Substitutions in a nanobody directed at a Chloroflexota retroviral aspartyl protease

The target was a retroviral aspartyl protease from Chloroflexota: MGEVVATLGIWAADGSRIENINMRVDTGASFSQLPGKTLRDLGWIPTLPRLRADLVDGTQTTVEVGEVRVRYGEESLTRLFVFGEEDCPKLLGSDTLQGLRLGVDPVNHVLIDIPTHR

The starting binder was a nanobody (VHH), numbered sequentially along its chain: QVKLEESGGGSVQTGGSLRLTCAASGRTSDLAAMGWFRQAPGKEREFVSGIFLADGGTGYADSVKGRFTISRDNAKNTVDLQMNSLKPEDTAIYYCAASRYGDRLRSESSYDYWGQGTQVTVSS

The two are predicted to dock like this:
Amino acid sequence: MGEVVATLGIWAADGSRIENINMRVDTGASFSQLPGKTLRDLGWIPTLPRLRADLVDGTQTTVEVGEVRVRYGEESLTRLFVFGEEDCPKLLGSDTLQGLRLGVDPVNHVLIDIPTHR
Amino acid sequence: QVKLEESGGGSVQTGGSLRLTCAASGRTSDLAAMGWFRQAPGKEREFVSGIFLADGGTGYADSVKGRFTISRDNAKNTVDLQMNSLKPEDTAIYYCAASRYGDRLRSESSYDYWGQGTQVTVSS
């Protein structure tokens, strides 16, 4: 089972730079995730209401979430990111993929453009 | 407020070269991208090339790829378009444009500020 990895540009909040970060594509994750320190060092703040997540045993946890501006190819957009623990996996989630109109090619382990609806 | 001023247009023979410069002034720290569009007589304005100011990432229309090169100088707040191997089909008014957000380099709707345009004429 092959891993799909992609490089996503993460804007600094002040627009001064873009940090290119290798991320694992995870279509089972709703929101992308990066270490919170990484995002805060770029100037992003988890200012949105904390999301509640249900665990398998029925308990709930909360995660820090904020808006982050990203770039892929010739496009930029703002997506919600989970501000994870320092050693969290770097995940490129389905919300970001859909916003970029990207799909996964599982044979070649790459992202591909999805045709625009008419 | 951002003002854009194009320079470097003119007339050249087929196969020649021209270099366009766009100078941005005013509140330029808010800009994420700059680009060039062109409009030939009787045609819709079309994307030529664009560049993200933060890291220099570029995009090109297929019709100019390999012949035109966009570059930026953030210290001078300028963007240049080097146009080589010019063809009569490149004849148009070339417009500089700037985007606060850089959503889509190729889309006119992504650009908030526009220059007055400079004429490029390529004779056979």
């Amino acid at each position: 089972m092959g891993e799909v990895v992609a490089t996503l540009g993460i804007w600094a909040a002040d627009g001064s730079r873009i940090e290119n970060i290798n991320m694992r594509v995870d279509t089972g994750a709703s929101f992308s995730q990066l270490p919170g320190k990484t995002l805060r060092d770029l100037g992003w703040i988890p200012t949105l209401p904390r999301l509640r997540a249900d665990l398998v045993d029925g308990t709930q946890t909360t995660v820090e979430v904020g808006e982050v501006r990203v770039r892929y190819g010739e496009e930029s957009l703002t997506r919600l990111f989970v501000f994870g623990e320092e050693d969290c996996p770097k995940l490129l989630g389905s919300d970001t993929l859909q916003g970029l109109r990207l799909g996964v090619d599982p044979v070649n382990h790459v992202l591909i453009d999805i045709p625009t609806h008419r | 407020q951002v003002k854009l001023e194009e320079s470097g247009g003119g007339s050249v023979q087929t196969g020649g070269s021209l270099r366009l410069t766009c100078a941005a002034s005013g509140r330029t720290s808010d800009l994420a991208a700059m680009g060039w569009f062109r409009q030939a007589p009787g045609k819709e304005r079309e994307f030529v090339s664009g560049i993200f100011l933060a890291d220099g990432g570029t995009g090109y229309a297929d019709s100019v790829k390999g012949r035109f090169t966009i570059s930026r100088d953030n210290a001078k707040n300028t963007v240049d378009l080097q146009m080589n191997s010019l063809k009569p089909e490149d004849t148009a008014i070339y417009y500089c444009a700037a985007s606060r957000y850089g959503d889509r380099l190729r889309s006119e709707s992504s650009y908030d500020y526009w220059g007055q345009g400079t004429q490029v004429t390529v004779s056979s």

All structures were computed, and every binding outcome was inferred from them rather than measured.

(1) The binder substitutions L105F and R106P, made together in CDR3, were predicted to weaken binding relative to the starting design. Binder Leu105 had rested against target Glu74 and shared a main-chain hydrogen bond with it, while binder Arg106 had formed a salt bridge to the same loop residue. The candidate could not be placed reliably on the target. Proline removes the positive charge and restricts the backbone, and phenylalanine adds bulk, but their effects could not be separated. The starting design remained the current lead.

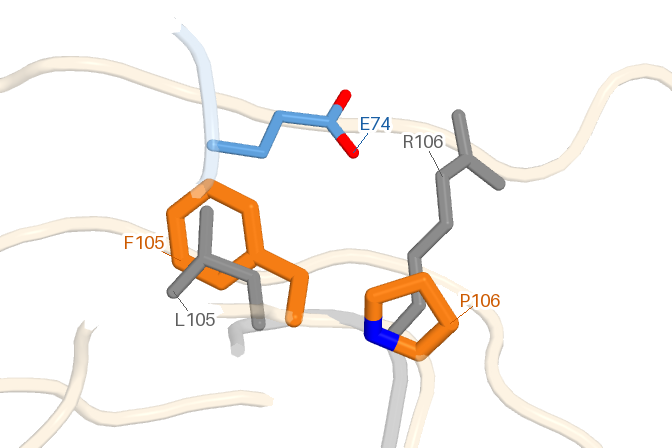
L105F and R106P near target Glu74, overlaid on the earlier design's pose, with old side chains in gray, new ones in orange and target residues in blue. Here and below, any dashes link polar atoms that lie close in one sampled model; only those that persist from model to model count as bonds in the text.

(2) The modelled interaction with the target suffered in the D103Q variant. In the current lead, Asp103 of binder CDR3 linked two target strand residues, through a salt bridge to Arg69 and a main-chain hydrogen bond with Ser76. No dependable binding mode emerged with glutamine. Its side chain is longer and neutral, so loss of the charge pairing was a plausible cause, and Asp103 was kept.

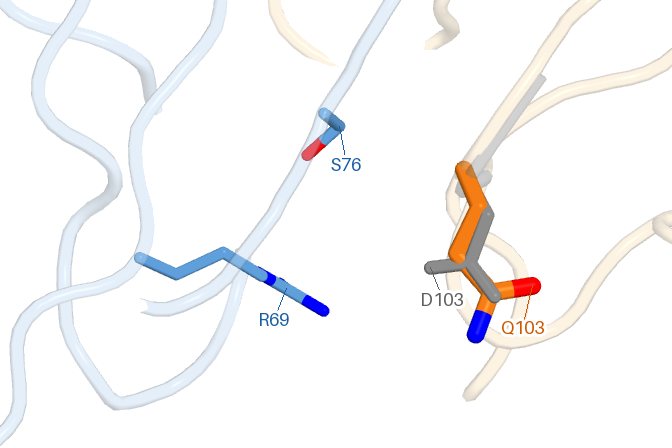
D103Q shown with target Arg69 and Ser76.

(3) D55G in CDR2 and R106K in CDR3 of the binder brought predicted binding down against the current lead. Binder Asp55 had lain against target Ile18 and paired with target Arg71, and binder Arg106 had paired with target Glu74. The position of the candidate was uncertain. Glycine removes the acidic side chain entirely, whereas lysine keeps the charge of arginine but offers fewer hydrogen-bonding arrangements. Either could have contributed, and neither was carried forward.

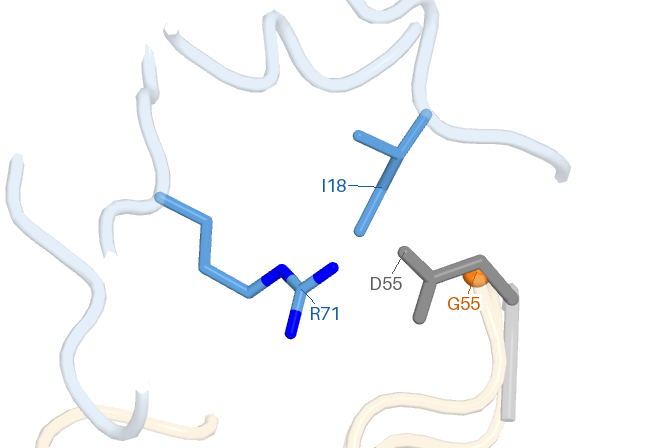
D55G superimposed on the earlier design's pose, with target Ile18 and Arg71.

(4) On this prediction, G57V in binder CDR2 would make binding much stronger. Gly57 had only grazed target Arg71, whereas valine settled against that strand residue. The gain probably reflected the added packing, since an arginine side chain offers a sizeable contact surface as well as a charge. Elsewhere, the backbone of binder Gly102 gained a hydrogen bond to target Ser76, and binder Phe52 lost its contact with target Glu75. This candidate became the current lead.

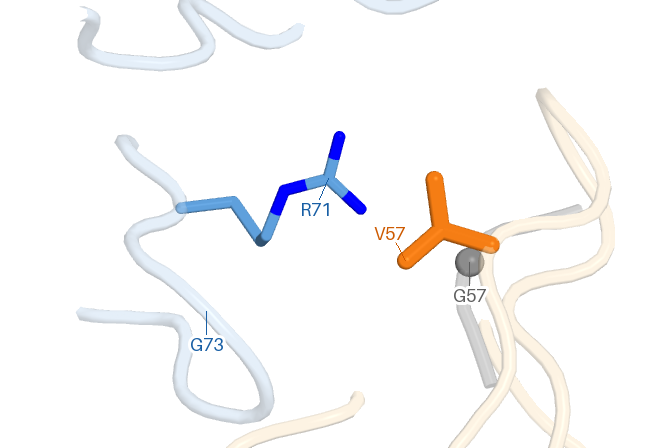
G57V shown with target Arg71 and Gly73.

(5) The computed interaction suffered greatly in the variant carrying R104N and L105I in CDR3. Binder Arg104 had packed against target Glu75 and formed a salt bridge with it, despite lying near the like-charged target Arg101. Binder Leu105 had held target Glu74 through packing and a main-chain bond. The candidate gave no trustworthy complex. Asparagine would relieve any repulsion but forfeit the salt bridge, and isoleucine would move a branch next to the backbone. This candidate alone could not apportion the loss, and both substitutions were dropped.

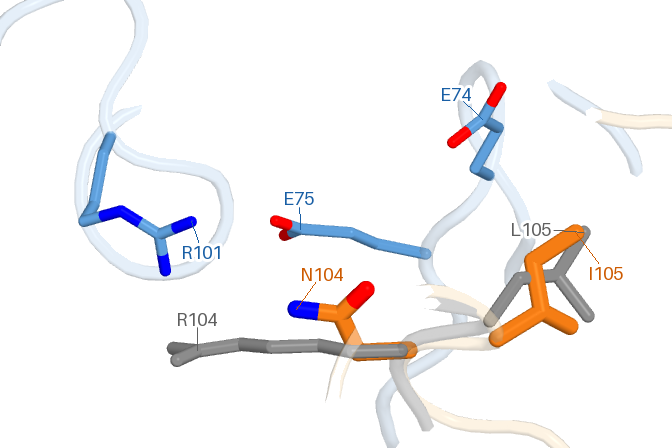
R104N and L105I overlaid on the earlier design's pose, with target Glu74, Glu75 and Arg101.

(6) F52L in binder CDR2 sent predicted binding far below that of the current lead. The Phe52 ring had touched target Trp11, Arg71 and Glu74, spanning strand and loop residues. With leucine, the binder had no well-defined placement. Leucine is also hydrophobic but is smaller and lacks a flat face, which suggested that hydrophobicity alone did not satisfy this site. The substitution was not kept.

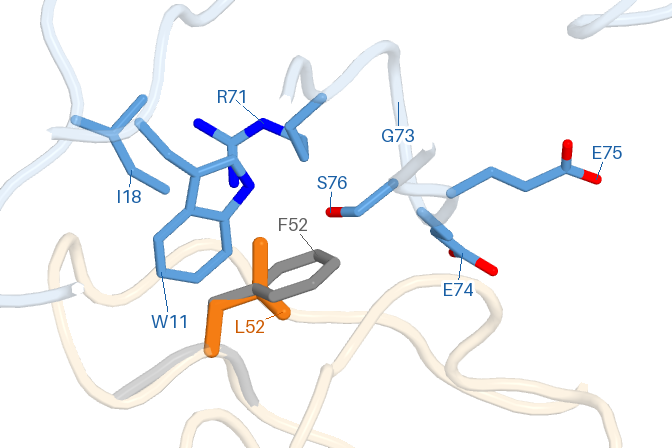
F52L superimposed on the earlier design's pose, among target residues including Trp11, Arg71 and Glu74.

(7) The binder substitution F52Y was predicted to make binding stronger. Tyrosine preserved the ring contacts with target Trp11, Arg71 and Glu74. It also added hydrogen bonds to the backbone of target Glu74, Glu75 and Ser76, and to the Ser76 side chain. The hydroxyl thus appeared to reach polar groups that phenylalanine could not engage, outweighing the loss of the bond between binder Gly102 and target Ser76. The candidate, carrying Tyr52 and Val57, became the current lead.

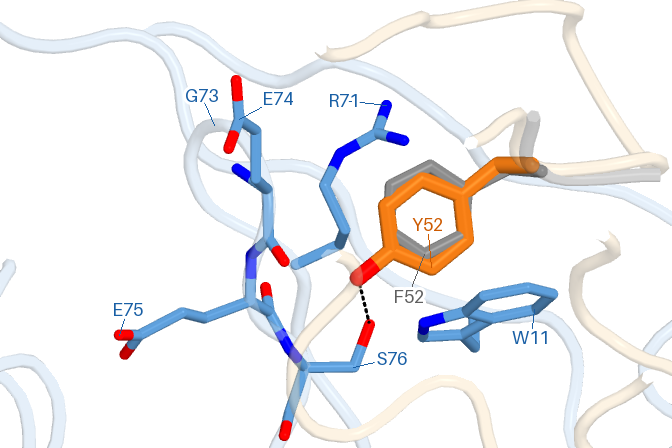
F52Y shown with target Trp11, Arg71 and the segment from Gly73 to Ser76.

(8) The modelled interaction was essentially unaffected in the S107D variant. Neither serine nor aspartate at this binder CDR3 position made a persistent contact with the target. The added negative charge presumably lay too far from the target surface to matter, although it directly followed binder Arg106. The current lead kept Ser107.

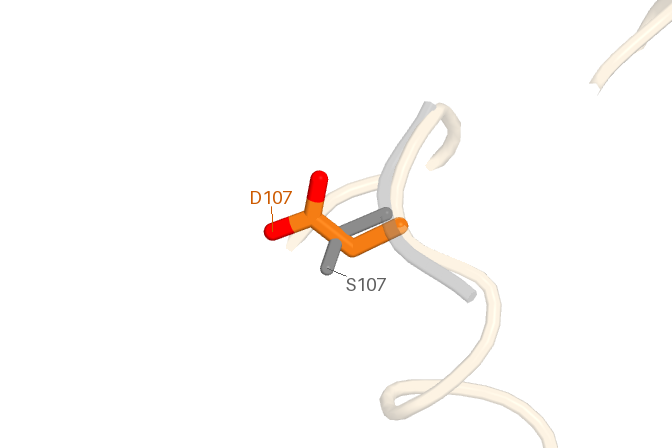
S107D on the binder, with no target residue near enough to be drawn.

(9) D103Y on the binder lowered predicted binding sharply against the current lead. Tyrosine retained the main-chain hydrogen bond with target Ser76 and found new packing against target Leu77. However, the salt bridge to target Arg69 disappeared, as did the hydrogen bond from the backbone of binder Tyr101 to that arginine. Together with D103Q, this suggested that the position needed an acidic partner for Arg69, which extra packing could not replace. Asp103 was retained.

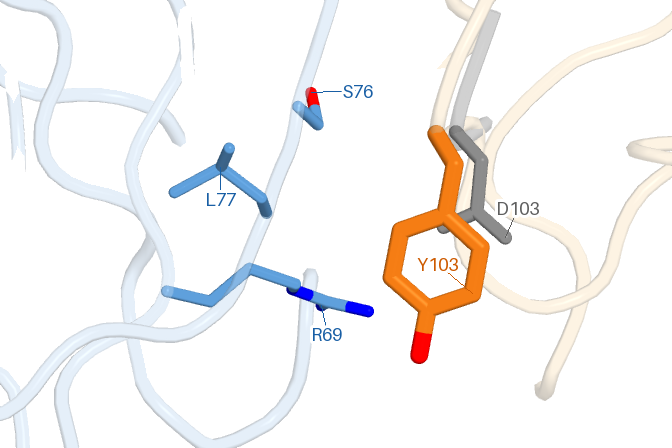
D103Y shown with target Arg69, Ser76 and Leu77.

(10) On this prediction, L105Y in binder CDR3 would make binding much weaker. Leu105 had fitted against target Glu74 while their backbones shared a hydrogen bond. The tyrosine candidate could not be positioned with confidence, so its contacts were unknown. A large, rigid ring may have been hard to accommodate where the two main chains approached so closely. The current lead was unchanged.

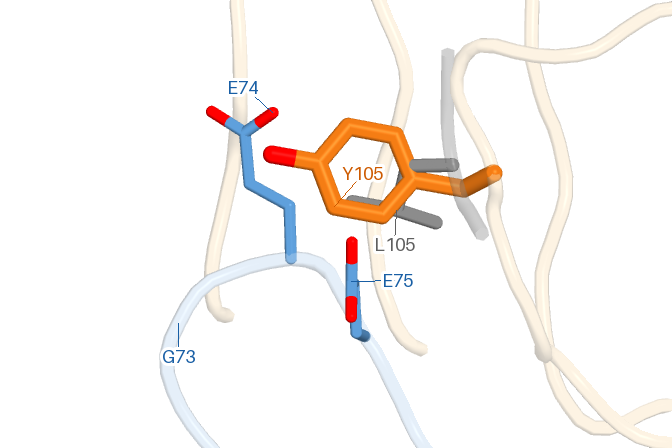
L105Y overlaid on the earlier design's pose, with target Gly73, Glu74 and Glu75.

(11) The computed interaction with the target suffered severely in the R106H variant. Binder Arg106 had supplied a salt bridge to target Glu74, and no reliable arrangement was found with histidine. Histidine is shorter and mostly uncharged near neutral pH, so it probably lacked both the reach and the charge to pair with this glutamate. Arg106 was kept.

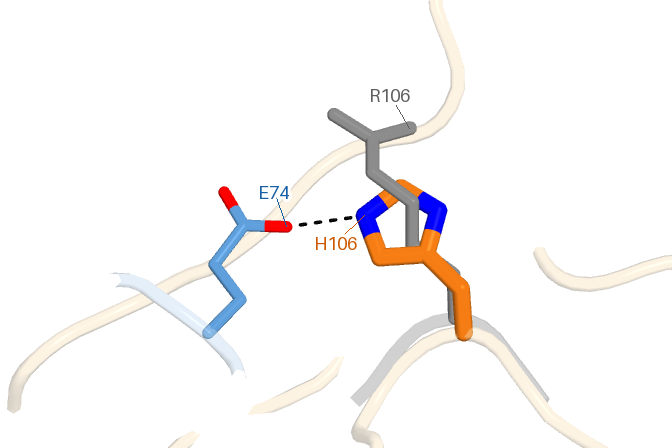
R106H shown with target Glu74.

(12) R104D and R106K together on the binder left predicted binding far below that of the current lead. These CDR3 arginines had paired with target Glu75 and Glu74, respectively, and the binding mode of the candidate was unresolved. Aspartate at 104 might have complemented target Arg101, but it would also have faced the negative charge of Glu75. That repulsion was a reasonable explanation, although lysine, which had again appeared only with another substitution, could have shared the blame. Neither was adopted.

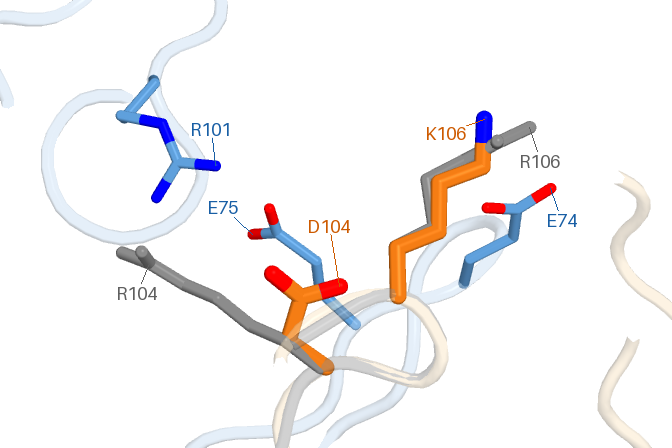
R104D and R106K superimposed on the earlier design's pose, with target Glu74, Glu75 and Arg101.

(13) A54F in binder CDR2 was predicted to make binding much weaker. The methyl group of Ala54 had nestled against target Trp11, Arg17 and Ile18, whereas the phenylalanine candidate had no credible placement. Tryptophan and isoleucine would ordinarily suit a nonpolar partner, so the difficulty was more likely the size of the ring than its chemistry. The substitution was discarded.

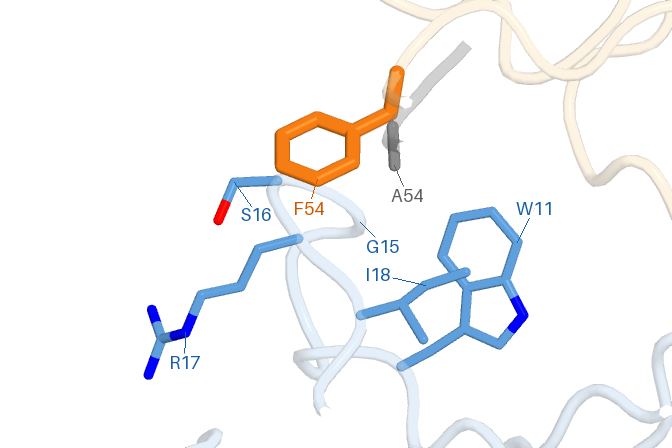
A54F shown with target Trp11 and the segment from Gly15 to Ile18.

(14) The modelled interaction deteriorated greatly in the Y52H variant. Binder Tyr52 had combined packing against target Trp11, Arg71 and Glu74 with hydrogen bonds along target Glu74 to Ser76. The histidine complex was too uncertain for contacts to be assigned. Although aromatic and able to form hydrogen bonds, histidine is smaller and more polar than phenylalanine or tyrosine. As with leucine, the result pointed to a need for a broad six-membered ring, and Tyr52 stayed.

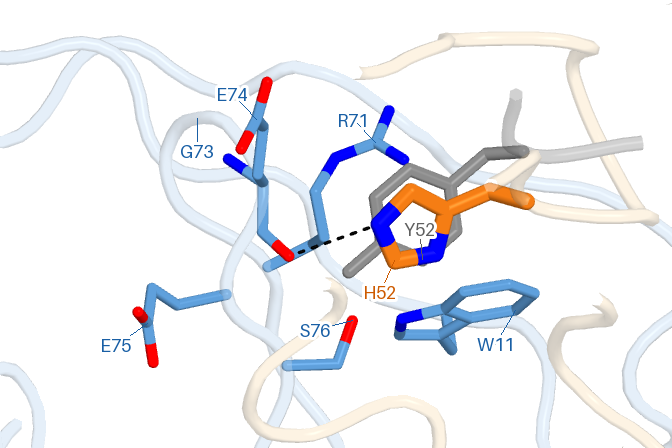
Y52H shown with target Trp11, Arg71 and the segment from Gly73 to Ser76.

(15) G102S in binder CDR3 brought predicted binding steeply down from the current lead. Gly102 had made only glancing contact with target Arg69, Glu75 and Ser76, yet the serine candidate could not be seated reliably. These faint contacts did not explain so large a loss. The loop may have required a backbone conformation favored by glycine, or had no room for a side chain. Gly102 was retained.

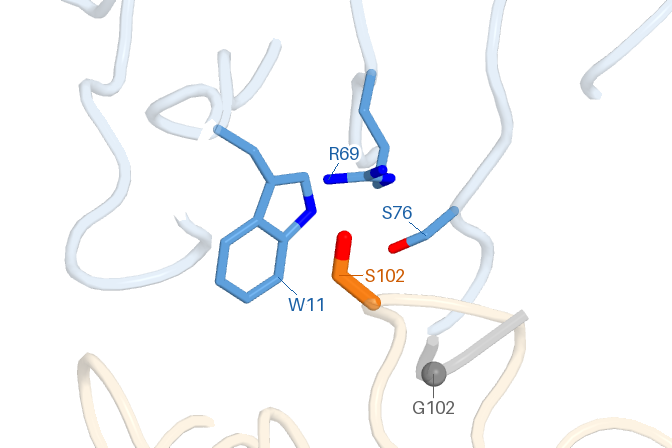
G102S shown with target Trp11, Arg69 and Ser76.

(16) On this prediction, L105I alone would make the binder's hold on the target much weaker. The packing and main-chain bond between Leu105 and target Glu74 gave way to an ill-defined complex. Isoleucine matches leucine in size and is similarly hydrophobic, so its branching beside the backbone was the likely difficulty. This substitution might therefore have sufficed for the loss in candidate 5, leaving the effect of R104N unknown. Leu105 was kept.

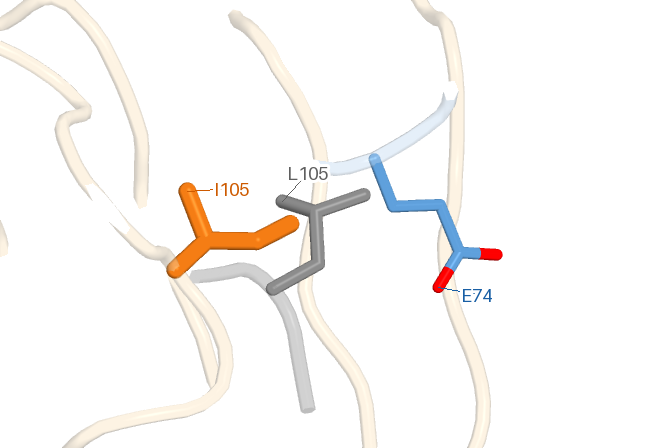
L105I shown with target Glu74.

(17) The predicted interaction benefited in the variant carrying A54V in CDR2 and S107D in CDR3. Binder Val54 touched target Trp11, Arg17 and Ile18, as alanine had, while position 107 still made no lasting contact. Elsewhere, binder Arg104 gained packing against target Arg101, and binder Ala32 in CDR1 lost contact with target Trp11. Because S107D alone had made little difference to the same lead, A54V was the probable source of the gain. Valine may have filled the site more fully than alanine without the crowding inferred for phenylalanine. Both substitutions were carried forward.

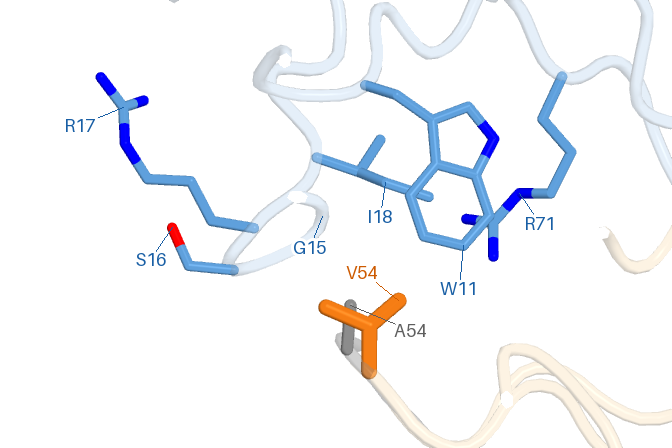
A54V shown with target residues including Trp11, Arg17, Ile18 and Arg71.

The best design overall was candidate 17, which carried F52Y, A54V, G57V and S107D. It was predicted to bind far better than the starting design, and its interface was modelled with moderate confidence. Its sequence was: QVKLEESGGGSVQTGGSLRLTCAASGRTSDLAAMGWFRQAPGKEREFVSGIYLVDGVTGYADSVKGRFTISRDNAKNTVDLQMNSLKPEDTAIYYCAASRYGDRLRDESSYDYWGQGTQVTVSS

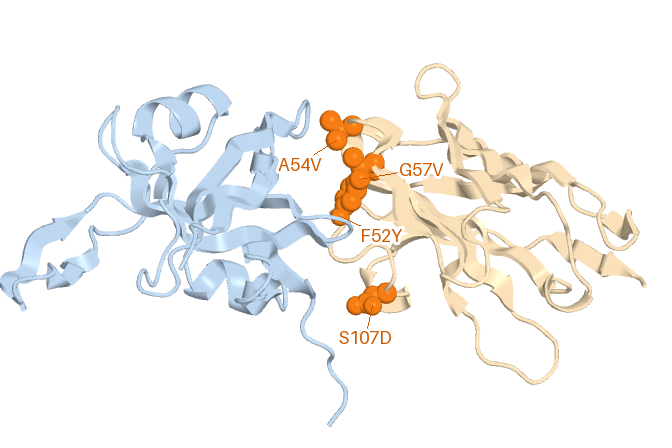
The whole final complex, with the target in pale blue, the binder in pale orange and the side chains that differ from the start as orange spheres.

Taken together, the predictions favored a binder whose CDR2 fitted closely against target Trp11, Arg17, Ile18 and Arg71. Binder position 52 did best with tyrosine, which in the final model combined ring packing with hydrogen bonds to target Glu74 and Ser76. Compact nonpolar side chains suited positions 54 and 57, with valine preferred at both. Binder Asp55 supplied a salt bridge to target Arg71, although its contribution was never isolated.

In CDR3, the predictions favored keeping the original charge pairing and main-chain hydrogen bonds. Binder Asp103 faced target Arg69, binder Arg104 faced target Glu75, and binder Arg106 faced target Glu74, though Arg104 was changed only alongside other residues. Glycine at 102 and leucine at 105 appeared to preserve the fit of the loop, while position 107 accepted serine or aspartate. The models argued against smaller side chains at 52, a bulky ring at 54, even a small side chain at 102, aromatic or β-branched residues at 105, and removal or reversal of the paired charges.